# Reading a minibinder interface on a MarR family regulator

How can a small helical protein grip a surface that mixes helices with loops, and oily side chains with polar groups? It has to cover the former without stranding the latter away from hydrogen bonding partners. That is the problem facing a 65-residue minibinder whose target is a Bdellovibrio protein resembling MarR family transcriptional regulators. All structures and binding outcomes here are computed, and none is measured.

The target sequence is: MAKLFIQDLPSREEVHTSLTTLPVAAEPDSMAVYSNLLFLKVASEIENSLDSLLSKYNLSSGRFMLLFLLRNAPAGLRPSELANQVGVTQATISGLINSLEKAELVVREGHQSDGRSFVIRLAPKGEQAIQDIFPQWYPRIVNFWNVVSNEEKNSLNGLMEKMIQNKSALTPR

The binder starts as: SREARRNYRRSKRRYRRSLREYRRLRREFRRGGGPSPEQQEILDQYEYFLFIYILLIPIYANRLQ

The two are predicted to dock like this:
């Protein structure tokens, strides 16, 4: 899974200056670029907090994401479905599944009515890991977001949903 | 400063790691007859993050001067 890490957020002026040295536009939209860096910085701080917590359980964010997806799908998911939802290759998802199975956090079940497929399900030890981690994670996220009001959260959610609807702009053609 | 230099070096390391992984995945997907639409989204995410590093690294380098 791709990971971006921003150490220090540049100032808006630094972003503008850097953009003027690149063949991007006669008048670069430094506000759009700065806003994008802000969003990525906030996202990275949230992810870093989760990574710090998960390291205590010998988990990566990728493996924890698989546990959470499987918890939300109690009937199980095929490896191809997991790969698609996580956005990784079949080889990568197979390695993650093998790691989780070796740790007894998931199980394979090969008796689906489709005949030739198997599904991955959350094991009891995997459920326990989620039950141990979630109460520690939840207060961190709630306290982090407490600096913005519910009205501000509603406005931000609307803007983020709007941006998600425009995601094809990030992959032209 | 010592902290600024550390941040610049760390950013360059992360850029190189991401570039290696991007190249590895791109080869893997081509070998598999792809990329599929889902695999292309993965490559696009890497390309986007690599662009962000290309923007950031010169900024951090300028702080050292």
């Amino acid at each position: 899974m791709a990971k971006l890490f921003i150490q220090d957020l540049p100032s808006r002026e630094e972003v503008h200056t850097s953009l003027t040295t690149l063949p991007v536009a006669a008048e670069p939209d430094s506000m759009a670029v700065y806003s994008n860096l802000l969003f990525l910085k906030v996202a990275s701080e949230i992810e870093n907090s989760l990574d710090s917590l998960l390291s205590k359980y010998n988990l990566s964010s990728g493996r924890f994401m698989l546990l959470f997806l499987l918890r939300n799908a109690p009937a199980g998911l095929r490896p191809s479905e997991l790969a698609n939802q996580v956005g990784v290759t079949q080889a990568t998802i197979s390695g993650l599944i093998n790691s989780l199975e070796k740790a007894e956090l998931v199980v394979r079940e090969g008796h689906q009515s489709d005949g030739r497929s198997f599904v991955i399900r959350l094991a009891p030890k995997g459920e326990q890991a989620i039950q141990d981690i979630f109460p520690q994670w939840y207060p961190r996220i709630v306290n982090f977001w407490n600096v913005v009001s519910n009205e501000e959260k509603n406005s931000l959610n609307g803007l983020m949903e709007k941006m998600i609807q425009n995601k094809s702009a990030l992959t032209p053609r | 400063s010592r902290e600024a230099r550390r941040n610049y070096r760390r950013s360059k390391r992360r850029y190189r790691r991401s570039l290696r992984e991007y190249r590895r995945l791109r080869r893997e997907f081509r070998r598999g007859g792809g990329p599929s639409p889902e695999q292309q989204e993965i490559l696009d995410q890497y390309e986007y993050f690599l662009f962000i590093y290309i923007l950031l690294i010169p900024i951090y380098a300028n702080r050292l001067q």

Each trial makes mutations in the binder's parent sequence, meaning the best design so far.

## The target's N-terminal loop and its surroundings

What do you predict for complex formation with alanine in place of Arg10 and asparagine in place of Arg14? It is predicted to be favoured, and this becomes the parent sequence. The starting design has no reliable placement on the target, whereas now Ala10 and Asn14, on the first helix, rest against the target's Gln7 and Phe5 respectively. Shedding long, positive side chains may let the helix approach.

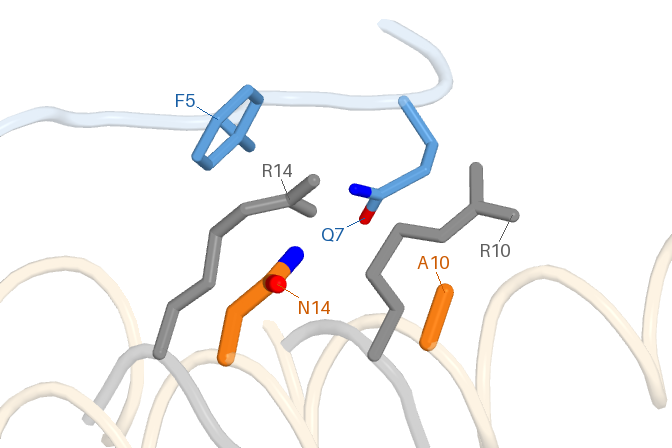
Alanine in place of Arg10 and asparagine in place of Arg14 beside target Phe5 and Gln7, with old side chains gray, new ones orange and target residues blue. Only one of the repeated predictions is pictured each time, with dashes for its possible hydrogen bonds; a bond that most other predictions lack is treated as absent in the text.

Does the variant with phenylalanine in place of Ile59 and asparagine in place of Tyr60 bind less well than the parent sequence? Yes, far less well in the prediction, and it is discarded. On the second helix, Ile59 lies against the target's Pro10, Glu14 and Ser18, while Tyr60 hydrogen bonds to the backbone of target Asp8. The variant has no dependable bound arrangement, and either mutation could be responsible.

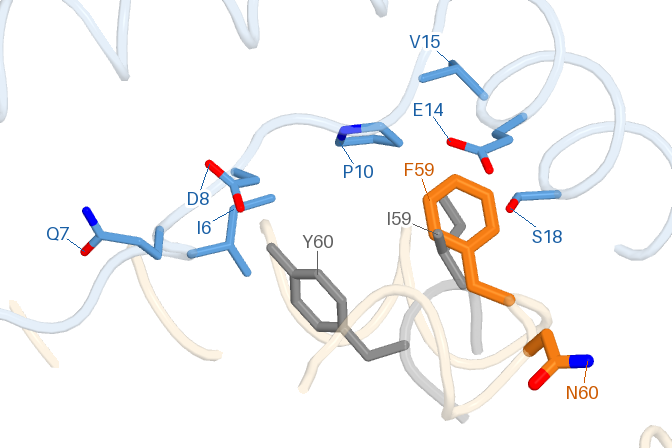
Phenylalanine in place of Ile59 and asparagine in place of Tyr60, with target Asp8, Pro10, Glu14 and Ser18.

Could you assess whether isoleucine in place of Phe49 and aspartate in place of Tyr60 make a better or a worse binder? A far worse one is predicted, so the parent sequence stands. Phe49 normally covers the target's Ala2, Lys3 and Leu4, but this variant cannot be placed with confidence. Losing aromatic rings may hurt, as may bringing a negative charge toward target Asp8.

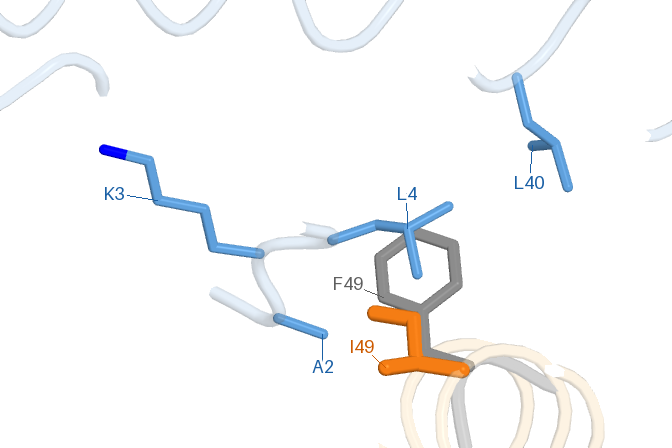
Isoleucine in place of Phe49, overlaid on the earlier design's pose, with target Ala2, Lys3 and Leu4.

Would you keep or drop a variant with serine in place of Asn14, tryptophan in place of Gln45 and asparagine in place of Tyr48? Drop it; predicted binding suffers. In the parent sequence, Asn14 meets target Phe5, Gln45 meets target Ala2, and Tyr48 hydrogen bonds to target Asn36 while leaning on target Leu40. No convincing complex emerges to show which loss matters.

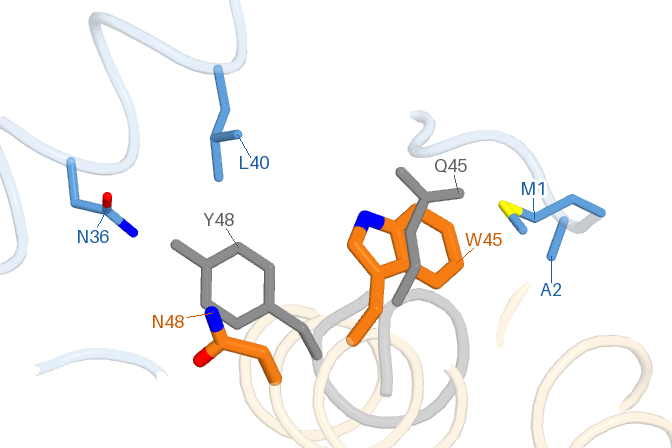
Tryptophan in place of Gln45 and asparagine in place of Tyr48, with target Ala2, Asn36 and Leu40.

## Along the target's helices

Is binding lower or higher with alanine in place of Arg24 and lysine in place of Asn62? Higher, as modelled, and both are carried forward. Neither old residue has a lasting contact, and Ala24 and Lys62 only graze the target's Thr89 and Thr17 respectively. However, binder Leu25 now settles against target Val88 and Thr89, and binder Glu28 against that same threonine, so the benefit may be indirect.

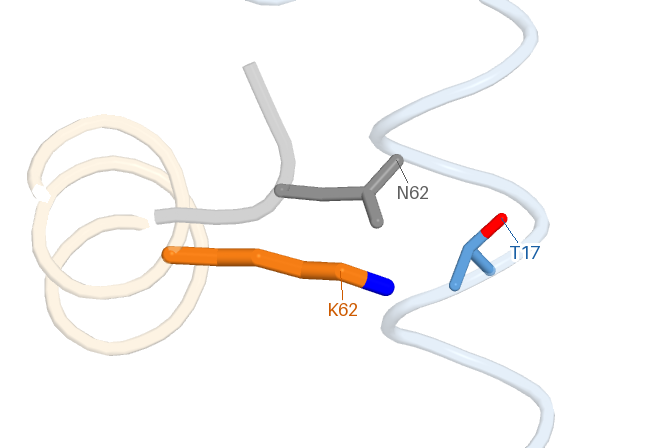
Lysine in place of Asn62, with target Thr17.

How does complex formation respond to tyrosine in place of Gln45 and glycine in place of Leu55? It is predicted to be disfavoured, and neither is kept. Tyr45 scarcely reaches target Ala2, the glutamine's partner. Gly55 gives up light contacts with the target's Ser18, Val33 and Leu37, and binder Leu56 loses target Ile6. Glycine's flexibility may also loosen the helix.

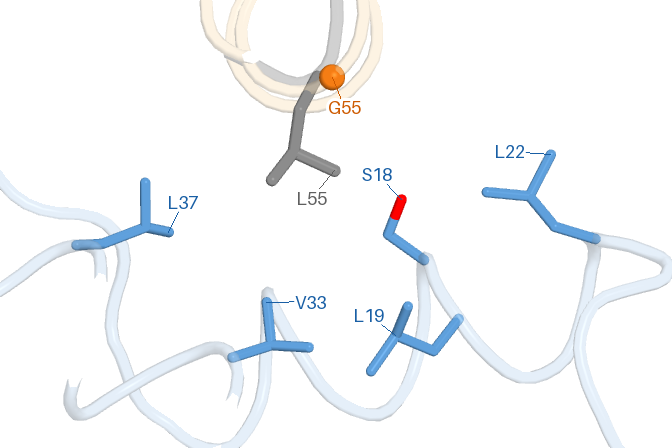
Glycine in place of Leu55, with target Ser18, Val33 and Leu37.

Does the binder hold less well with glutamate in place of Gln40 and tyrosine in place of Ile52? No, it is predicted to bind about as well, and the parent sequence stays. Glu40 turns a faint contact with target Arg173 into a salt bridge. Tyr52 retains the packing against the target's Leu4, Leu37 and Leu40 and adds a hydrogen bond to target Asn36, while binder Leu55 engages target Ser18 and Leu19. The contacts do not explain the lack of gain.

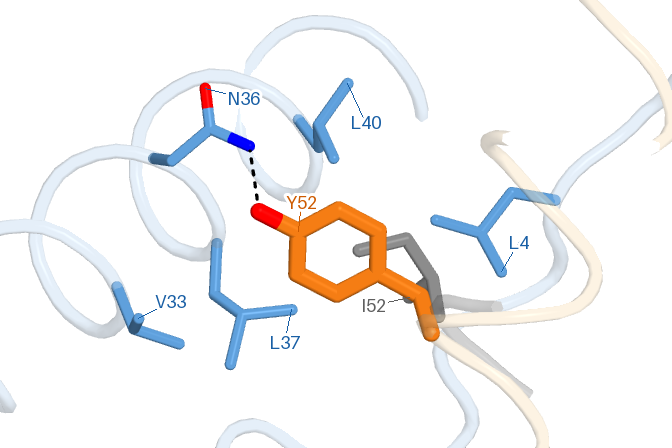
Tyrosine in place of Ile52, with target Leu4, Asn36, Leu37 and Leu40.

Would you judge the binder better or worse with valine in place of Ile42, alanine in place of Tyr48 and threonine in place of Ile52? Worse, by prediction, and the variant is set aside. Val42 still meets target Gly87, but Ala48 loses the target's Asn36 and Leu40, and Thr52 keeps only Leu4 among the target's leucines. Shrinking these neighbours together probably leaves the oily patch poorly covered.

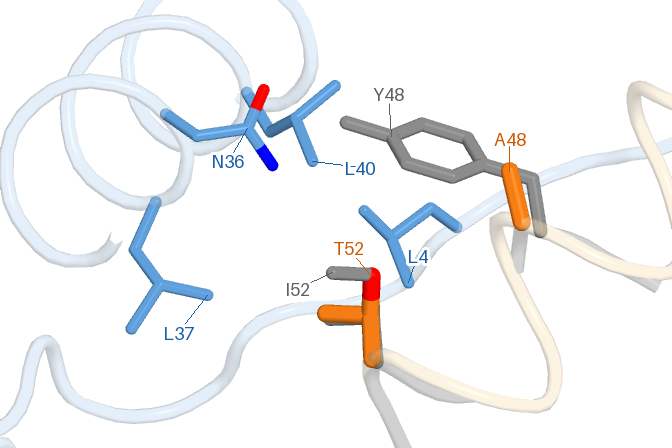
Alanine in place of Tyr48 and threonine in place of Ile52, with target Leu4, Asn36, Leu37 and Leu40.

Would you keep or drop threonine in place of Ile52 when paired with aspartate in place of Pro58? Keep the pair; predicted binding improves. Thr52 again holds only target Leu4, but Asp58 hydrogen bonds to target Ser18, where proline has no stable contact. Binder Lys62 gains a hydrogen bond to target Thr21, and binder Asp44 and Ile59 reach target Thr171 and Val15 respectively. Removing a helical proline may improve the fit. The result also casts suspicion on Ala48 in the previous trial.

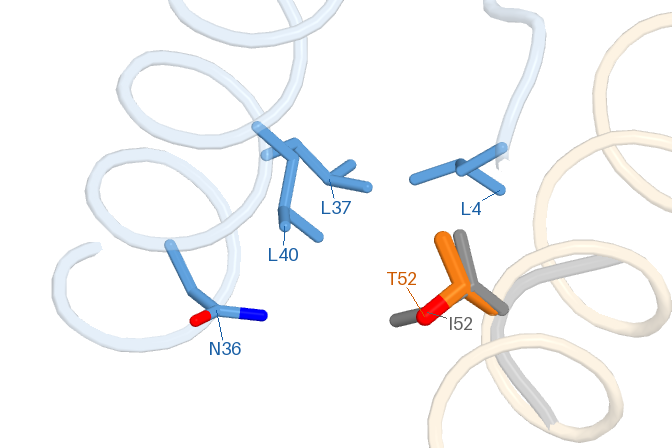
Threonine in place of Ile52, with target Leu4, Leu37 and Leu40.

## The aromatic middle of the binder's second helix

Is binding lower or higher with lysine in place of Ala4, arginine in place of Lys12 and histidine in place of Phe49? Neither; it is computed to be essentially the same, and the parent sequence is retained. Binder positions 4 and 12 stay out of contact. His49 covers the target's Ala2, Lys3 and Leu4 as phenylalanine does, suggesting that another flat ring can serve, although binder Tyr48 slips off target Leu40.

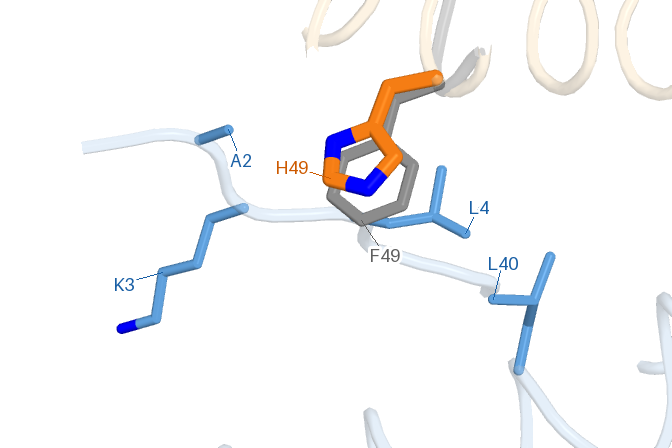
Histidine in place of Phe49, with target Ala2, Lys3, Leu4 and Leu40.

What happens to complex formation with proline in place of Gly34, glycine in place of Tyr48 and histidine in place of Phe49? It is predicted to be strongly disfavoured, and the variant is dropped. Gly48 abandons the target's Asn36 and Leu40, and a new hydrogen bond from binder Asn7 to target Asp8 does not compensate. His49 keeps its contacts and binder loop position 34 has none either way, so the missing tyrosine is the likeliest cause, though proline could strain the loop.

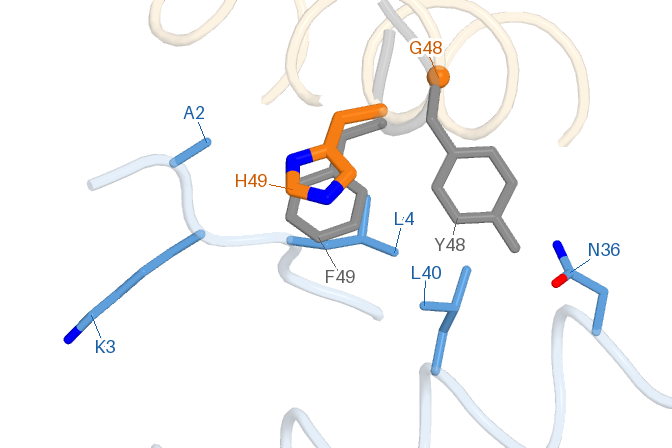
Glycine in place of Tyr48 and histidine in place of Phe49, with target Leu4, Asn36 and Leu40.

Does a variant with isoleucine in place of both Tyr48 and Lys62 bind less well? Yes, predicted binding is much weaker, and it is rejected. No trustworthy bound structure remains. Isoleucine's side chain cannot replace the tyrosine's hydrogen bond to target Asn36 or the lysine's to target Thr21, which plausibly contributes.

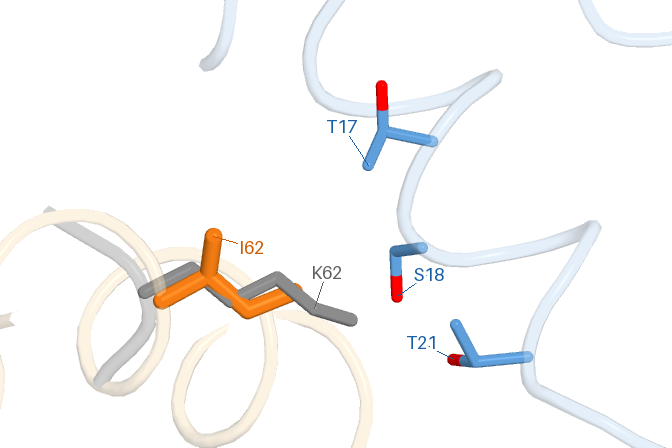
Isoleucine in place of Lys62, overlaid on the earlier design's pose, with target Thr17, Ser18 and Thr21.

## The flanks of the interface

Can you tell whether glutamate in place of Ala10, aspartate in place of Asn14 and alanine in place of Leu25 give a better or a worse binder? A better one is predicted, and it becomes the parent sequence. Glu10 stays against target Gln7, and Asp14 hydrogen bonds to that glutamine while retaining target Phe5. Binder Tyr60 also gains packing against target Gln7 and Asp8. These gains may outweigh Ala25 largely releasing the target's Gly87 to Thr89 stretch and binder Tyr46 losing its packing with target Met1.

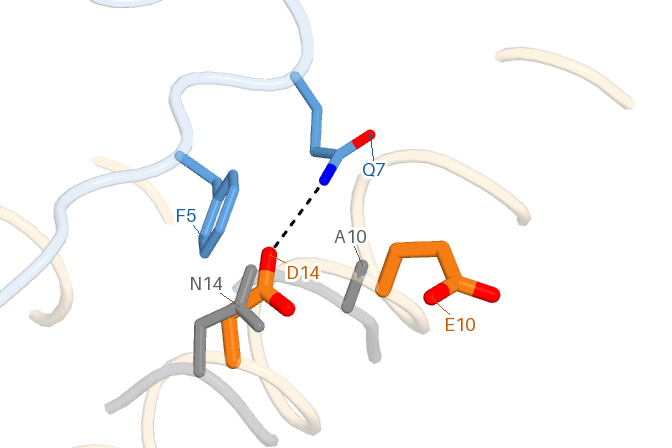
Glutamate in place of Ala10 and aspartate in place of Asn14, with target Phe5 and Gln7.

Would you keep or drop alanine in place of Glu10 together with isoleucine in place of Glu38? Either way, predicted binding hardly shifts, so the parent sequence stays. Alanine meets target Gln7 as glutamate does, suggesting that this charge is dispensable. Ile38 merely brushes target Asn84, where Glu38 has no regular partner.

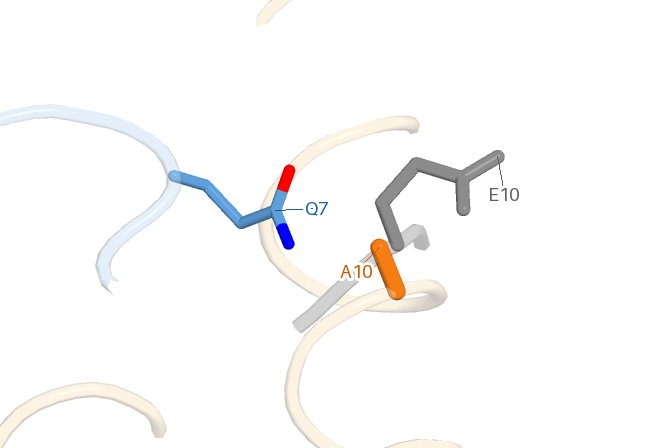
Alanine in place of Glu10, with target Gln7.

Is binding lower or higher with isoleucine in place of Glu38 and alanine in place of both Glu41 and Ile42? Higher in the prediction, and all are carried forward. Ile38 now skims the target from Asn84 to Gly87, Ala42 retains target Gly87, and binder position 41 remains out of contact. Binder Phe29 gains target Val88, and binder Tyr46 recovers target Met1. Less charge and helix-friendly alanines may help the binder settle, but no mutation can take sole credit.

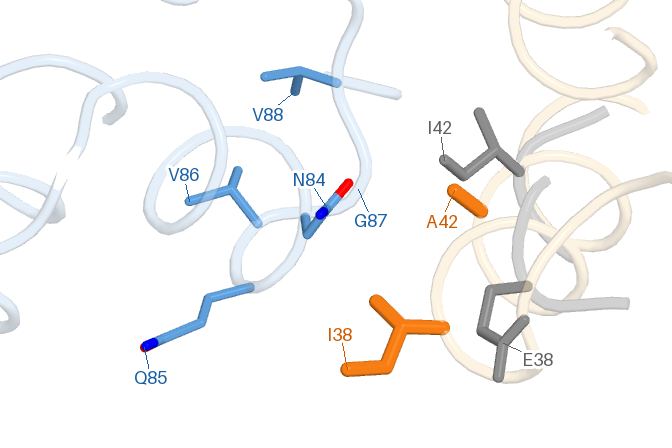
Isoleucine in place of Glu38 and alanine in place of Ile42, with target Asn84 through Val88.

## The centre of the interface

What do you expect for complex formation with tryptophan in place of Gln45 and threonine in place of Tyr48? It is predicted to be strongly disfavoured, and neither is adopted. Binder position 45 trades target Ala2 for target Leu40, which Thr48 hardly reaches, and the hydrogen bond to target Asn36 disappears. Binder Tyr46 releases target Met1, and binder Tyr60 loses packing with target Asp8. Nearby bulk seems no substitute for the tyrosine.

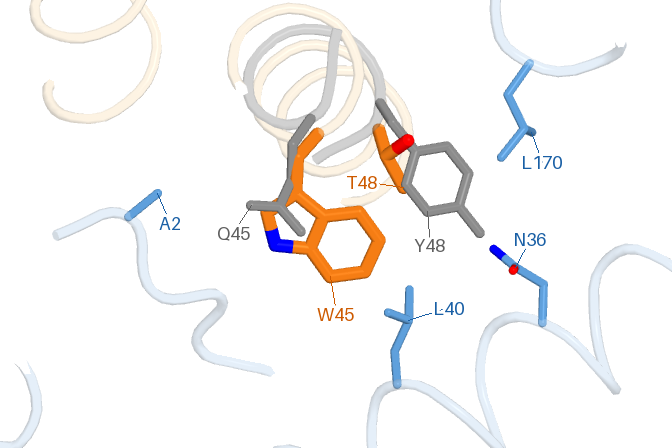
Tryptophan in place of Gln45 and threonine in place of Tyr48, with target Ala2, Asn36 and Leu40.

Does the variant with alanine in place of Glu10 and histidine in place of Phe49 bind less well? No, about as well by prediction, leaving the parent sequence unchanged. Ala10 preserves the contact with target Gln7, and His49 those with the target's Ala2, Lys3 and Leu4. Binder Tyr46 lets go of target Met1, apparently at little cost.

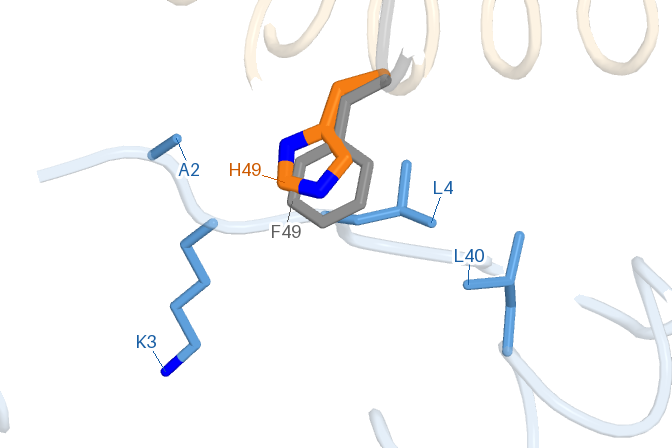
Histidine in place of Phe49, with target Ala2, Lys3 and Leu4.

## The interface as a whole

The best design overall, predicted to bind far better than the start and in a confidently modelled complex, is the one that introduces Ile38, Ala41 and Ala42: SREARRNYRESKRDYRRSLREYRAARREFRRGGGPSPIQQAALDQYEYFLFTYILLIDIYAKRLQ

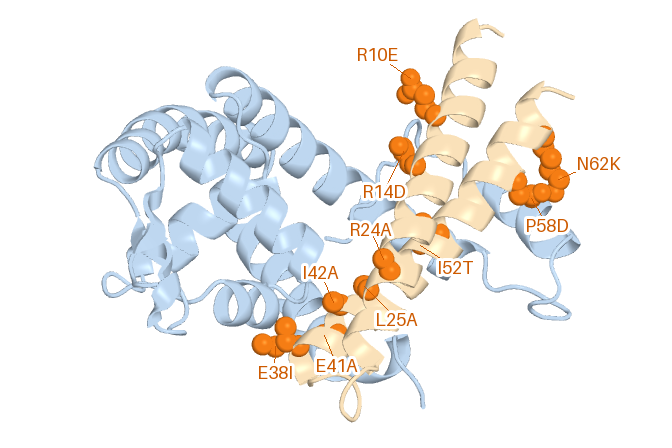
The final complex, with the target pale blue, the binder pale orange and side chains that differ from the start as orange spheres.

The predictions favour a second helix that combines rings with hydrogen bonding groups. Binder Tyr48 spans the target's Asn36 and Leu40, and every variant replacing it fares worse, though always alongside other mutations. Binder Tyr53 and Tyr60 hydrogen bond to the backbone of the target's N-terminal loop, position 49 accepts phenylalanine or histidine, and the aliphatic Leu56 and Ile59 cover target Pro10.

Around that core, the predictions favour polar partners: binder Asp14 for target Gln7, Asp58 for target Ser18, and Arg63 for target Asp8 and Glu14. Near target Gly87, they favour the binder's Phe29 ring alongside nonpolar Ile38 and small Ala42. Binder positions 10 and 52 are more permissive. The combinations to avoid appear to be those that restore arginines at binder positions 10 and 14, put glycine or proline within the second helix, or remove the tyrosines at 48 and 60.